A histidine, flanked by a phenylalanine and a tyrosine, sits in a helix of our target, a MerR family transcriptional regulator from Bacillota. The binder is a nanobody of 112 residues.

Target sequence: MENNVQTHLTSGQFAKVMGVSKDTLFHYDRLGILSPEFKAENGYRYYSINQIDVFKVISILKELEIPLKEIKEYLNKRSPHELIVLLEKEEAMLNSKIKQLQKMKSIISEKKRITQAATEIISTDIIIETDCQAKCDSSCVKDS

Starting nanobody: EVQLVESGGGLVQAGGSLRLSCVASGIIPSNAERAWYRQPPGNERDWVATIDGDDTFYADSVKGRFTVSRDNAKNTLYLQMNSLEPEDTATYYCWDLHHDIWGQGTLVTVSS

Numbering runs sequentially along each chain, without an antibody scheme. All structures and outcomes here are computed predictions, and none is measured. Each mutant is compared with the parent sequence, meaning the best design so far.

## Mutant 1: position 55

The edit is D to M at position 55, in the nanobody's CDR2. The starting design has no reliable pose, so D55 has no known partners. Is the edit predicted to be beneficial, detrimental or neutral?

Result: Detrimental. The pose stays uncertain, so contacts cannot say why.

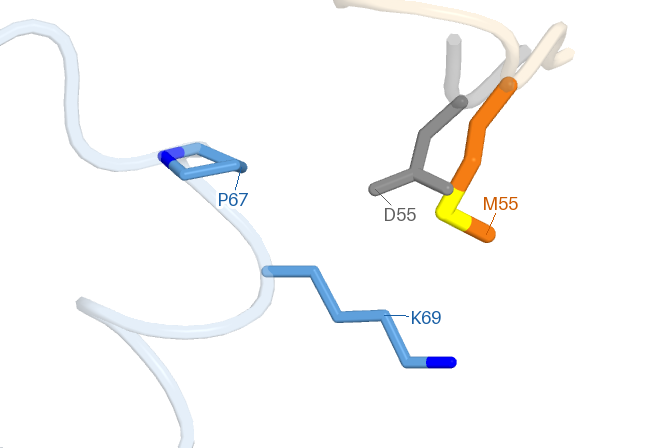
D to M at position 55 near target P67 and K69, with the old side chain gray, the new one orange and target residues blue. Each close-up shows one of several predicted models, with close polar atoms joined by dashes; the discussion ignores those that don't recur across predictions.

## Mutant 2: position 33

Next is E to Y at position 33, in CDR1, also without known partners. Should it go into affinity maturation?

Result: No; it is predicted to undermine binding. Trading the acid for an aromatic ring leaves the pose unresolved.

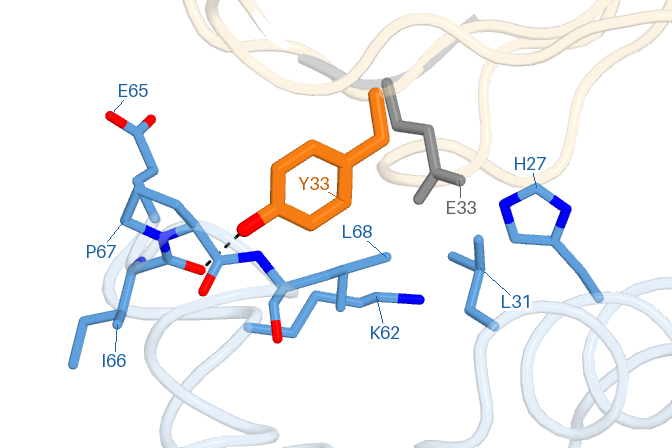
E to Y at position 33, with target H27, L31, K62 and E65 through L68.

## Mutant 3: positions 50 and 52

This mutant combines T to V at position 50 and D to T at position 52, both in CDR2 and without established contacts. Does predicted binding survive intact?

Result: No, it weakens. No trustworthy pose emerges, and neither edit can be blamed alone.

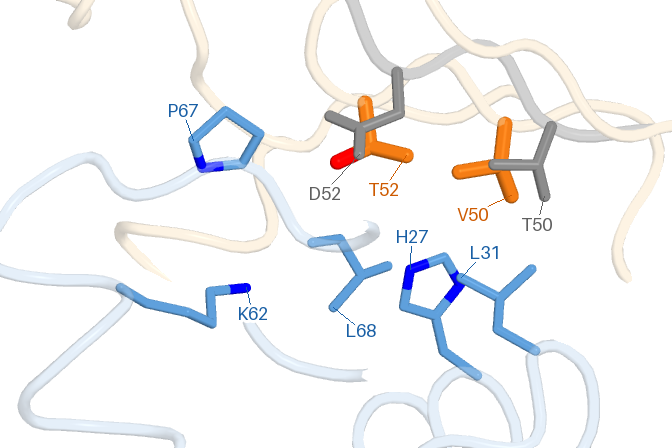
T to V at position 50 and D to T at position 52, with target H27, L31, K62, P67 and L68.

## Mutant 4: position 30

S to D at position 30 adds a negative charge to CDR1, where the serine has no assignable contacts. Does the mutant gain or lose predicted affinity?

Result: It loses affinity. With the placement still unclear, there is no structural explanation.

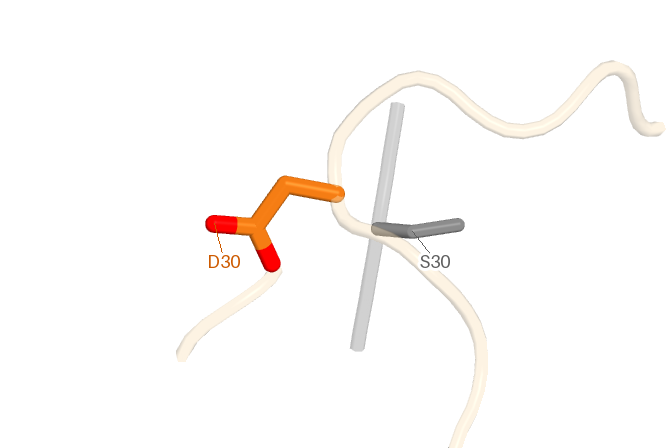
S to D at position 30, with the old binder laid onto the new pose and no target residue close enough to draw.

## Mutant 5: position 31

Next door, N to E at position 31 replaces an amide whose partners are likewise unknown. Which label fits the prediction: beneficial, detrimental or neutral?

Result: Detrimental. Again the nanobody finds no convincing pose, and the starting design remains the parent sequence.

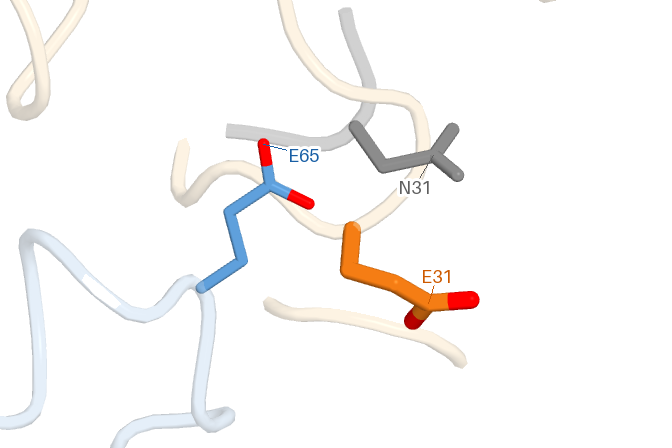
N to E at position 31, with target E65.

## Mutant 6: positions 33 and 53

Here E to P at position 33, in CDR1, comes with G to R at position 53, in CDR2. Neither old residue has defined contacts. Should the pair go into affinity maturation?

Result: Yes; predicted binding improves greatly, and both edits enter the parent sequence.

A credible pose appears. The nanobody's P33 rests against target K62 and L68. Its R53 hydrogen-bonds to the backbone of target E65, lies against P67 and M93, and forms a salt bridge with E90. Proline may stiffen CDR1 while arginine supplies reach and positive charge, but this mutant cannot separate the two effects.

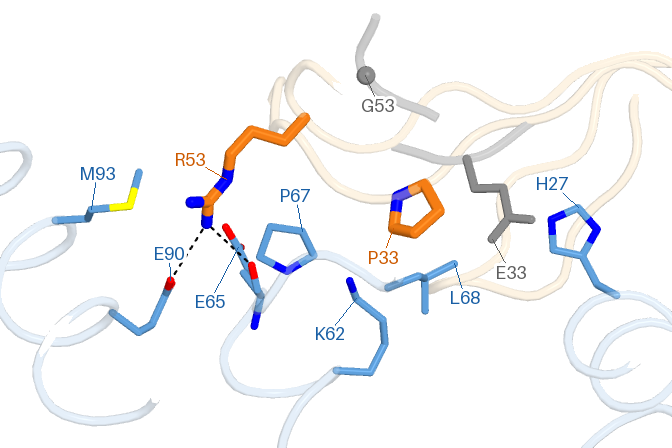
E to P at position 33 and G to R at position 53, with target H27, K62, E65, P67, L68, E90 and M93.

## Mutant 7: position 53

R to G at position 53 removes the side chain touching target E65, P67, E90 and M93, while keeping the nanobody's P33. Does predicted binding come through intact?

Result: No, it weakens sharply. Glycine makes no lasting contact, and the nanobody's Y37 and T50 lose their hydrogen bonds to target H27. The arginine appears to anchor the wider interface, so it stays. Whether it also needs the proline is untested.

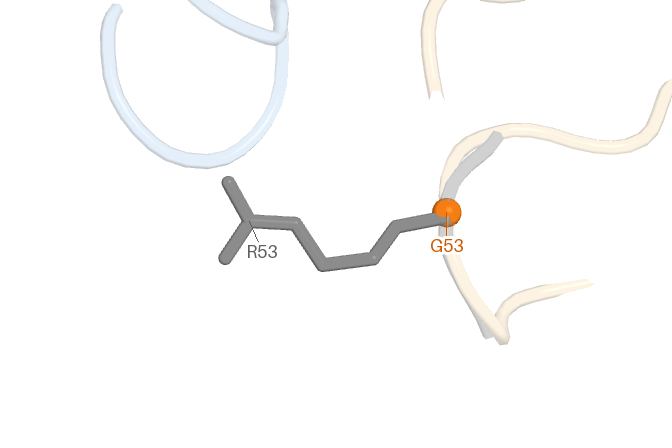
R to G at position 53, with the old binder laid onto the new pose and no target residue within drawing range.

## Mutant 8: position 97

L to F at position 97 enlarges a CDR3 residue that leans on target H27 and K62. Does predicted affinity rise or fall?

Result: It falls steeply. F97 keeps both partners, adds target Y28 and L68, and hydrogen-bonds to K62 through its backbone. The nanobody's D100 also gains a bond to target T24.

However, the hydrogen bond from nanobody T50 to target H27 disappears, and P33 and D52 lose hold of target K62, the latter giving up a salt bridge. The bulky ring probably gains its contacts at its neighbours' expense.

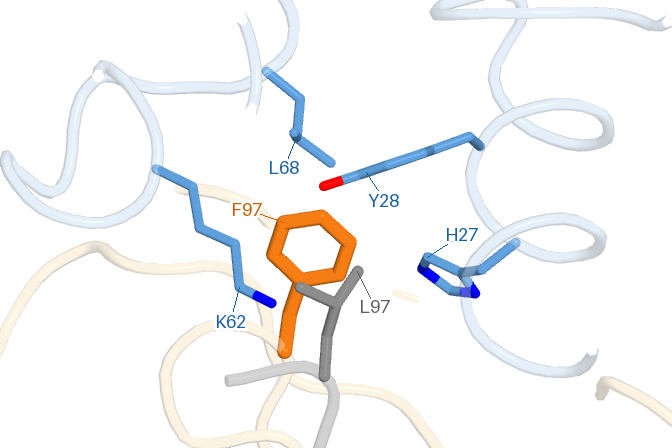
L to F at position 97, with target H27, Y28, K62 and L68.

## Mutant 9: position 97

L to E at position 97 puts an acid in place of that same leucine against target H27 and K62. Is the predicted effect beneficial, detrimental or neutral?

Result: Beneficial, and E97 joins the parent sequence. It hydrogen-bonds to target Y28 and forms a salt bridge with K62. A carboxylate can accept a bond from the tyrosine hydroxyl while pairing with the lysine, which likely suits this spot better than a hydrophobic group.

Elsewhere, nanobody Y37 shifts from target H27 to F26, D46 gains a salt bridge with target R30, and P33 loses touch with target K62.

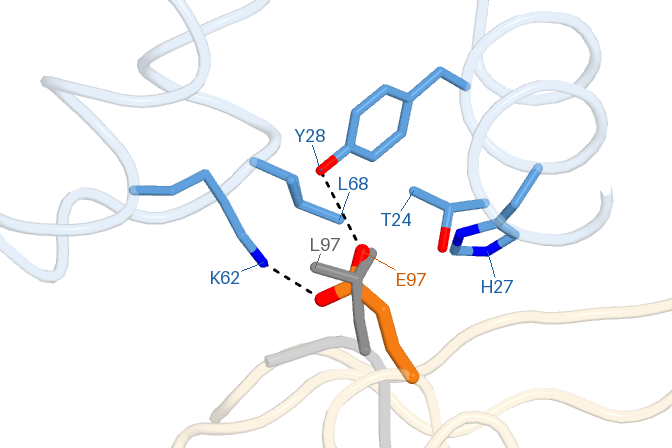
L to E at position 97, with target T24, H27, Y28, K62 and L68.

## Mutant 10: position 100

D to E at position 100 lengthens a CDR3 acid that hydrogen-bonds to target S21 and sits near the like charge of D23. Should it go into affinity maturation?

Result: Yes; it is predicted to boost binding, and it is carried forward. E100 nestles against target V20 and S21, hydrogen-bonding to the S21 backbone and side chain and to T24. The extra carbon probably helps by moving the charge away from target D23.

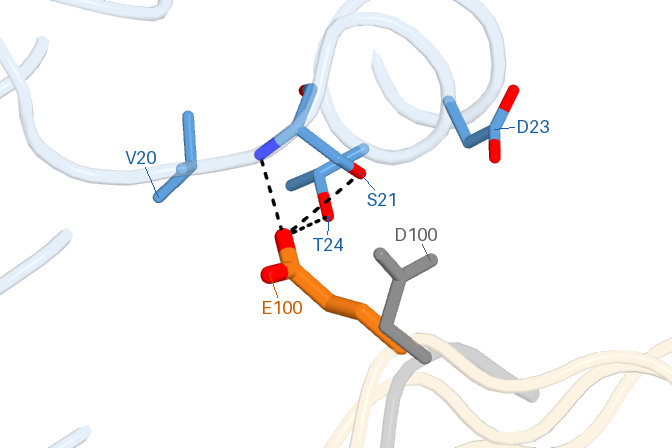
D to E at position 100, with target V20, S21, D23 and T24.

## Mutant 11: position 57

F to M at position 57 replaces a CDR2 ring lying against target L31 and K69. Does predicted binding survive intact?

Result: No, it weakens. M57 touches the same pair, but nanobody D52 no longer presses against target L68. New hydrogen bonds from nanobody N31 to target E65 and from Y37 to target H27 do not compensate. A flat, rigid ring may fit here better than a flexible chain.

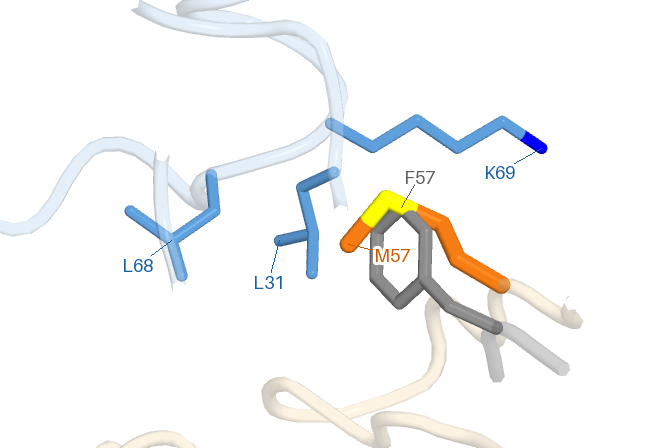
F to M at position 57, with target L31, L68 and K69.

## Mutant 12: positions 52 and 55

D to E at position 52 comes with D to Q at position 55. In CDR2, D52 touches target L68 and hydrogen-bonds to its backbone, while D55 rests on target K69. Is predicted affinity gained or lost?

Result: It is lost to a clear degree. Both new residues keep those contacts, and E52 adds target P67. The contacts don't explain the drop, and the two edits cannot be told apart.

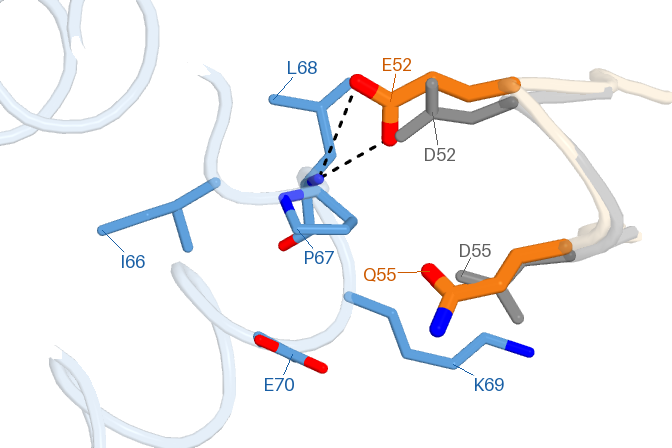
D to E at position 52 and D to Q at position 55, with target I66 through E70.

## Mutant 13: position 57

F to E at position 57 puts a charge where the ring meets target L31 and K69. Is this predicted to be beneficial, detrimental or neutral?

Result: Strongly detrimental. E57 only grazes those residues, forming no salt bridge with the lysine. Nanobody T50 loses its bond to target H27, though Y37 gains one, and D52 slides from target L68 to P67. The leucine and the lysine's carbon chain seem to want nonpolar cover, which methionine partly supplies and glutamate does not.

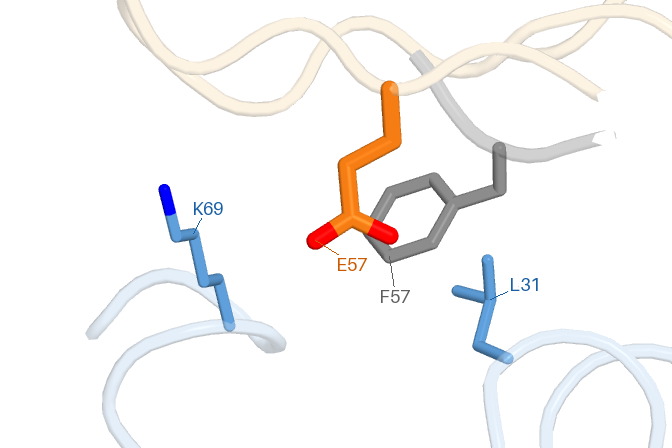
F to E at position 57, with target L31 and K69.

## Mutant 14: position 99

H to R at position 99 changes a CDR3 residue with no persistent target contact. Should it go into affinity maturation?

Result: Optional; predicted binding is about the same. The arginine finds no stable partner either, and the parent sequence keeps H99.

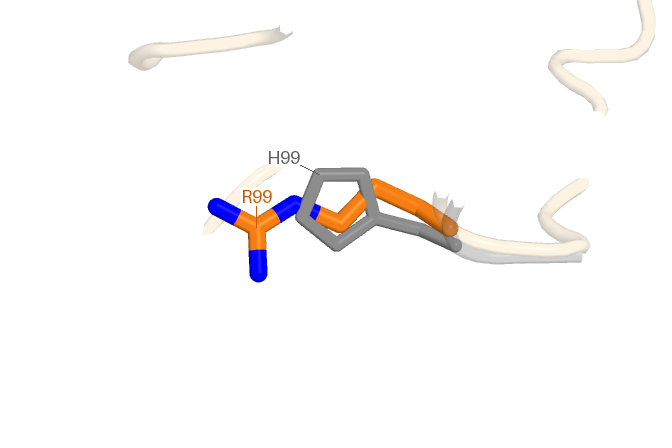
H to R at position 99, with no target residue near enough to draw.

## Mutant 15: position 29

P to S at position 29 swaps a CDR1 proline that has no regular contact with the target. Does predicted binding stay intact?

Result: Yes, essentially unchanged. Serine is equally uninvolved, and a new hydrogen bond from nanobody N31 to target E65 brings no clear gain. P29 stays.

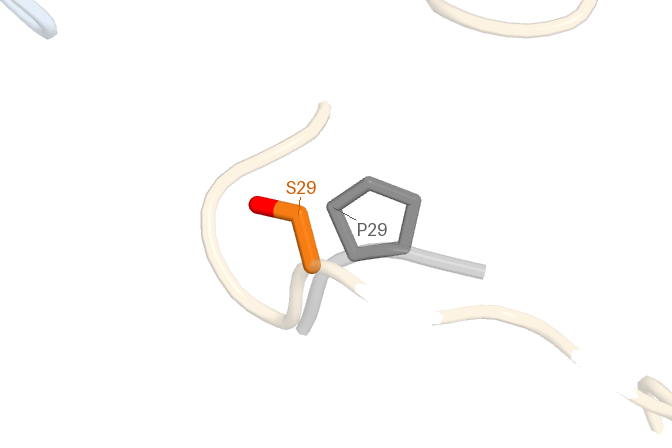
P to S at position 29, with no target residue close enough to show.

## Mutant 16: positions 97 and 100

E to M at position 97 and E to N at position 100 remove two CDR3 charges. E97 bonds to target Y28 and K62, and E100 engages V20, S21 and T24. Does the mutant gain or lose predicted affinity?

Result: It loses affinity. M97 touches target Y28, K62 and L68 without the hydrogen bond or salt bridge, and N100 keeps only a bond to S21. Nanobody Y37 moves from target F26 back to H27. Either edit could be responsible on this evidence.

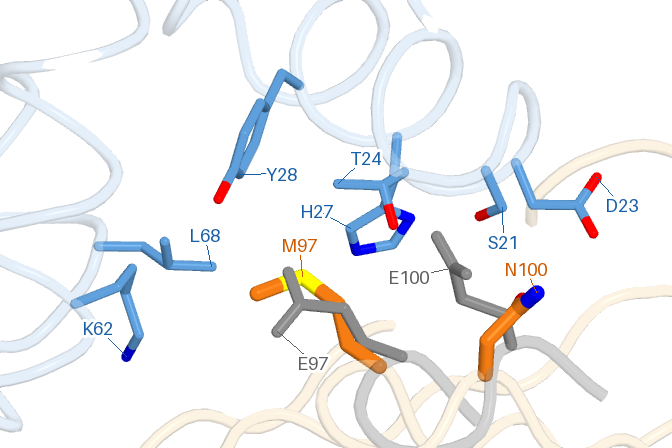
E to M at position 97 and E to N at position 100, with target S21, D23, T24, H27, Y28, K62 and L68.

## Mutant 17: position 100

Now E to N at position 100 comes alone, replacing the glutamate at target V20, S21 and T24. Is the prediction beneficial, detrimental or neutral?

Result: Neutral, so E100 stays. N100 bonds only to target S21, while nanobody F57 picks up target L68. This points to M97 as the cause of the previous loss. It also suggests that avoiding repulsion from target D23 matters more at position 100 than extra hydrogen bonds.

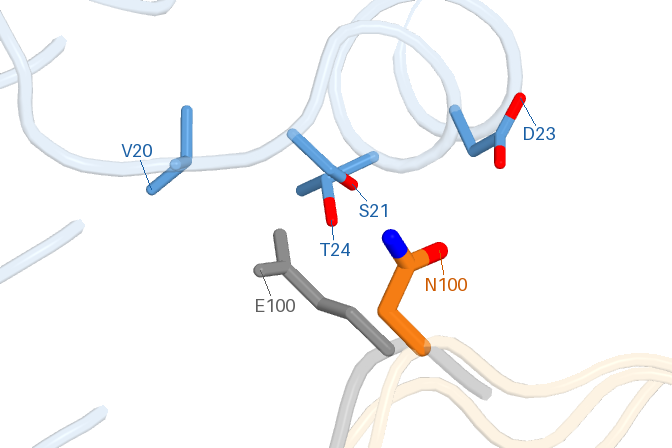
E to N at position 100, with target V20, S21, D23 and T24.

## Mutant 18: position 98

H to N at position 98 alters a CDR3 residue that has no consistent target partner. Should it go into affinity maturation?

Result: Optional; binding looks unaffected in the prediction. N98 just brushes target K62, and nanobody E97 settles against Y28, apparently too little to matter. H98 is kept.

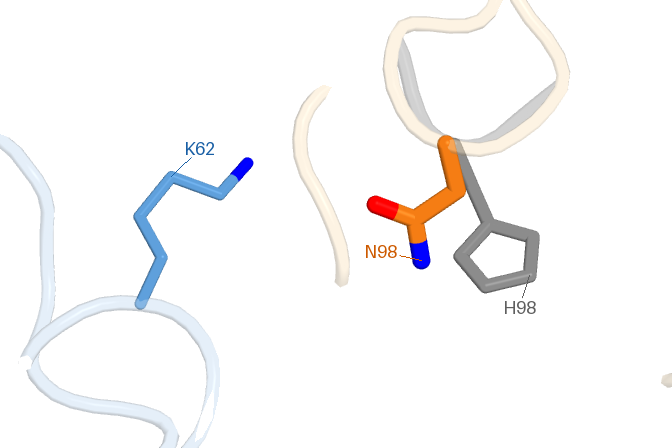
H to N at position 98, with target K62.

## What this target wants

The best design is mutant 10, carrying P33, R53, E97 and E100. It is predicted to bind far better than the start, with moderate confidence in the interface.

Final sequence: EVQLVESGGGLVQAGGSLRLSCVASGIIPSNAPRAWYRQPPGNERDWVATIDRDDTFYADSVKGRFTVSRDNAKNTLYLQMNSLEPEDTATYYCWDEHHEIWGQGTLVTVSS

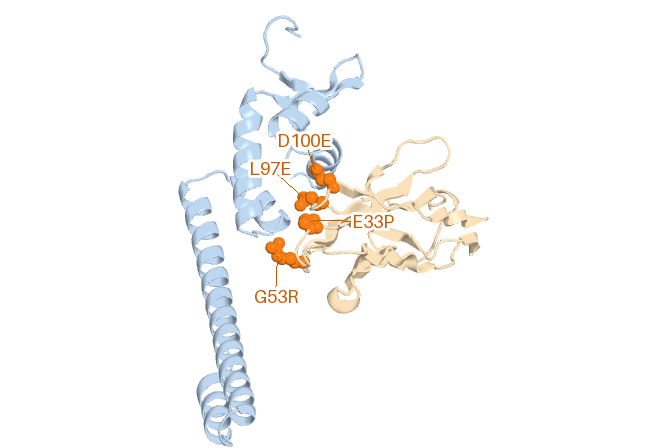
The final complex, with the target pale blue, the binder pale orange and side chains that differ from the start as orange spheres.

The predictions favor arginine at nanobody position 53, reaching the backbone of target E65 and lying against P67, with P33 beside target L68. They favor glutamate at 97, paired with target Y28 and K62, and an aromatic ring at 57 over target L31 and K69. Position 100 does best with a polar group that bonds to target S21 without crowding D23 with negative charge; glutamate and asparagine both serve.

Unchanged residues complete the modelled interface. In CDR2, T50 bonds to target H27, D52 to the L68 backbone, and D55 rests on K69. In CDR3, W95 covers target D23, T24 and H27. The framework also takes part, with Y37 on target F26, D46 paired with R30, W47 on R30 and L31, and W102 on D23.

Positions 29, 98 and 99 tolerate the substitutions tried. The predictions argue against glycine at 53, hydrophobic side chains at 97, aspartate at 100, and giving up the ring at 57, especially for an acid.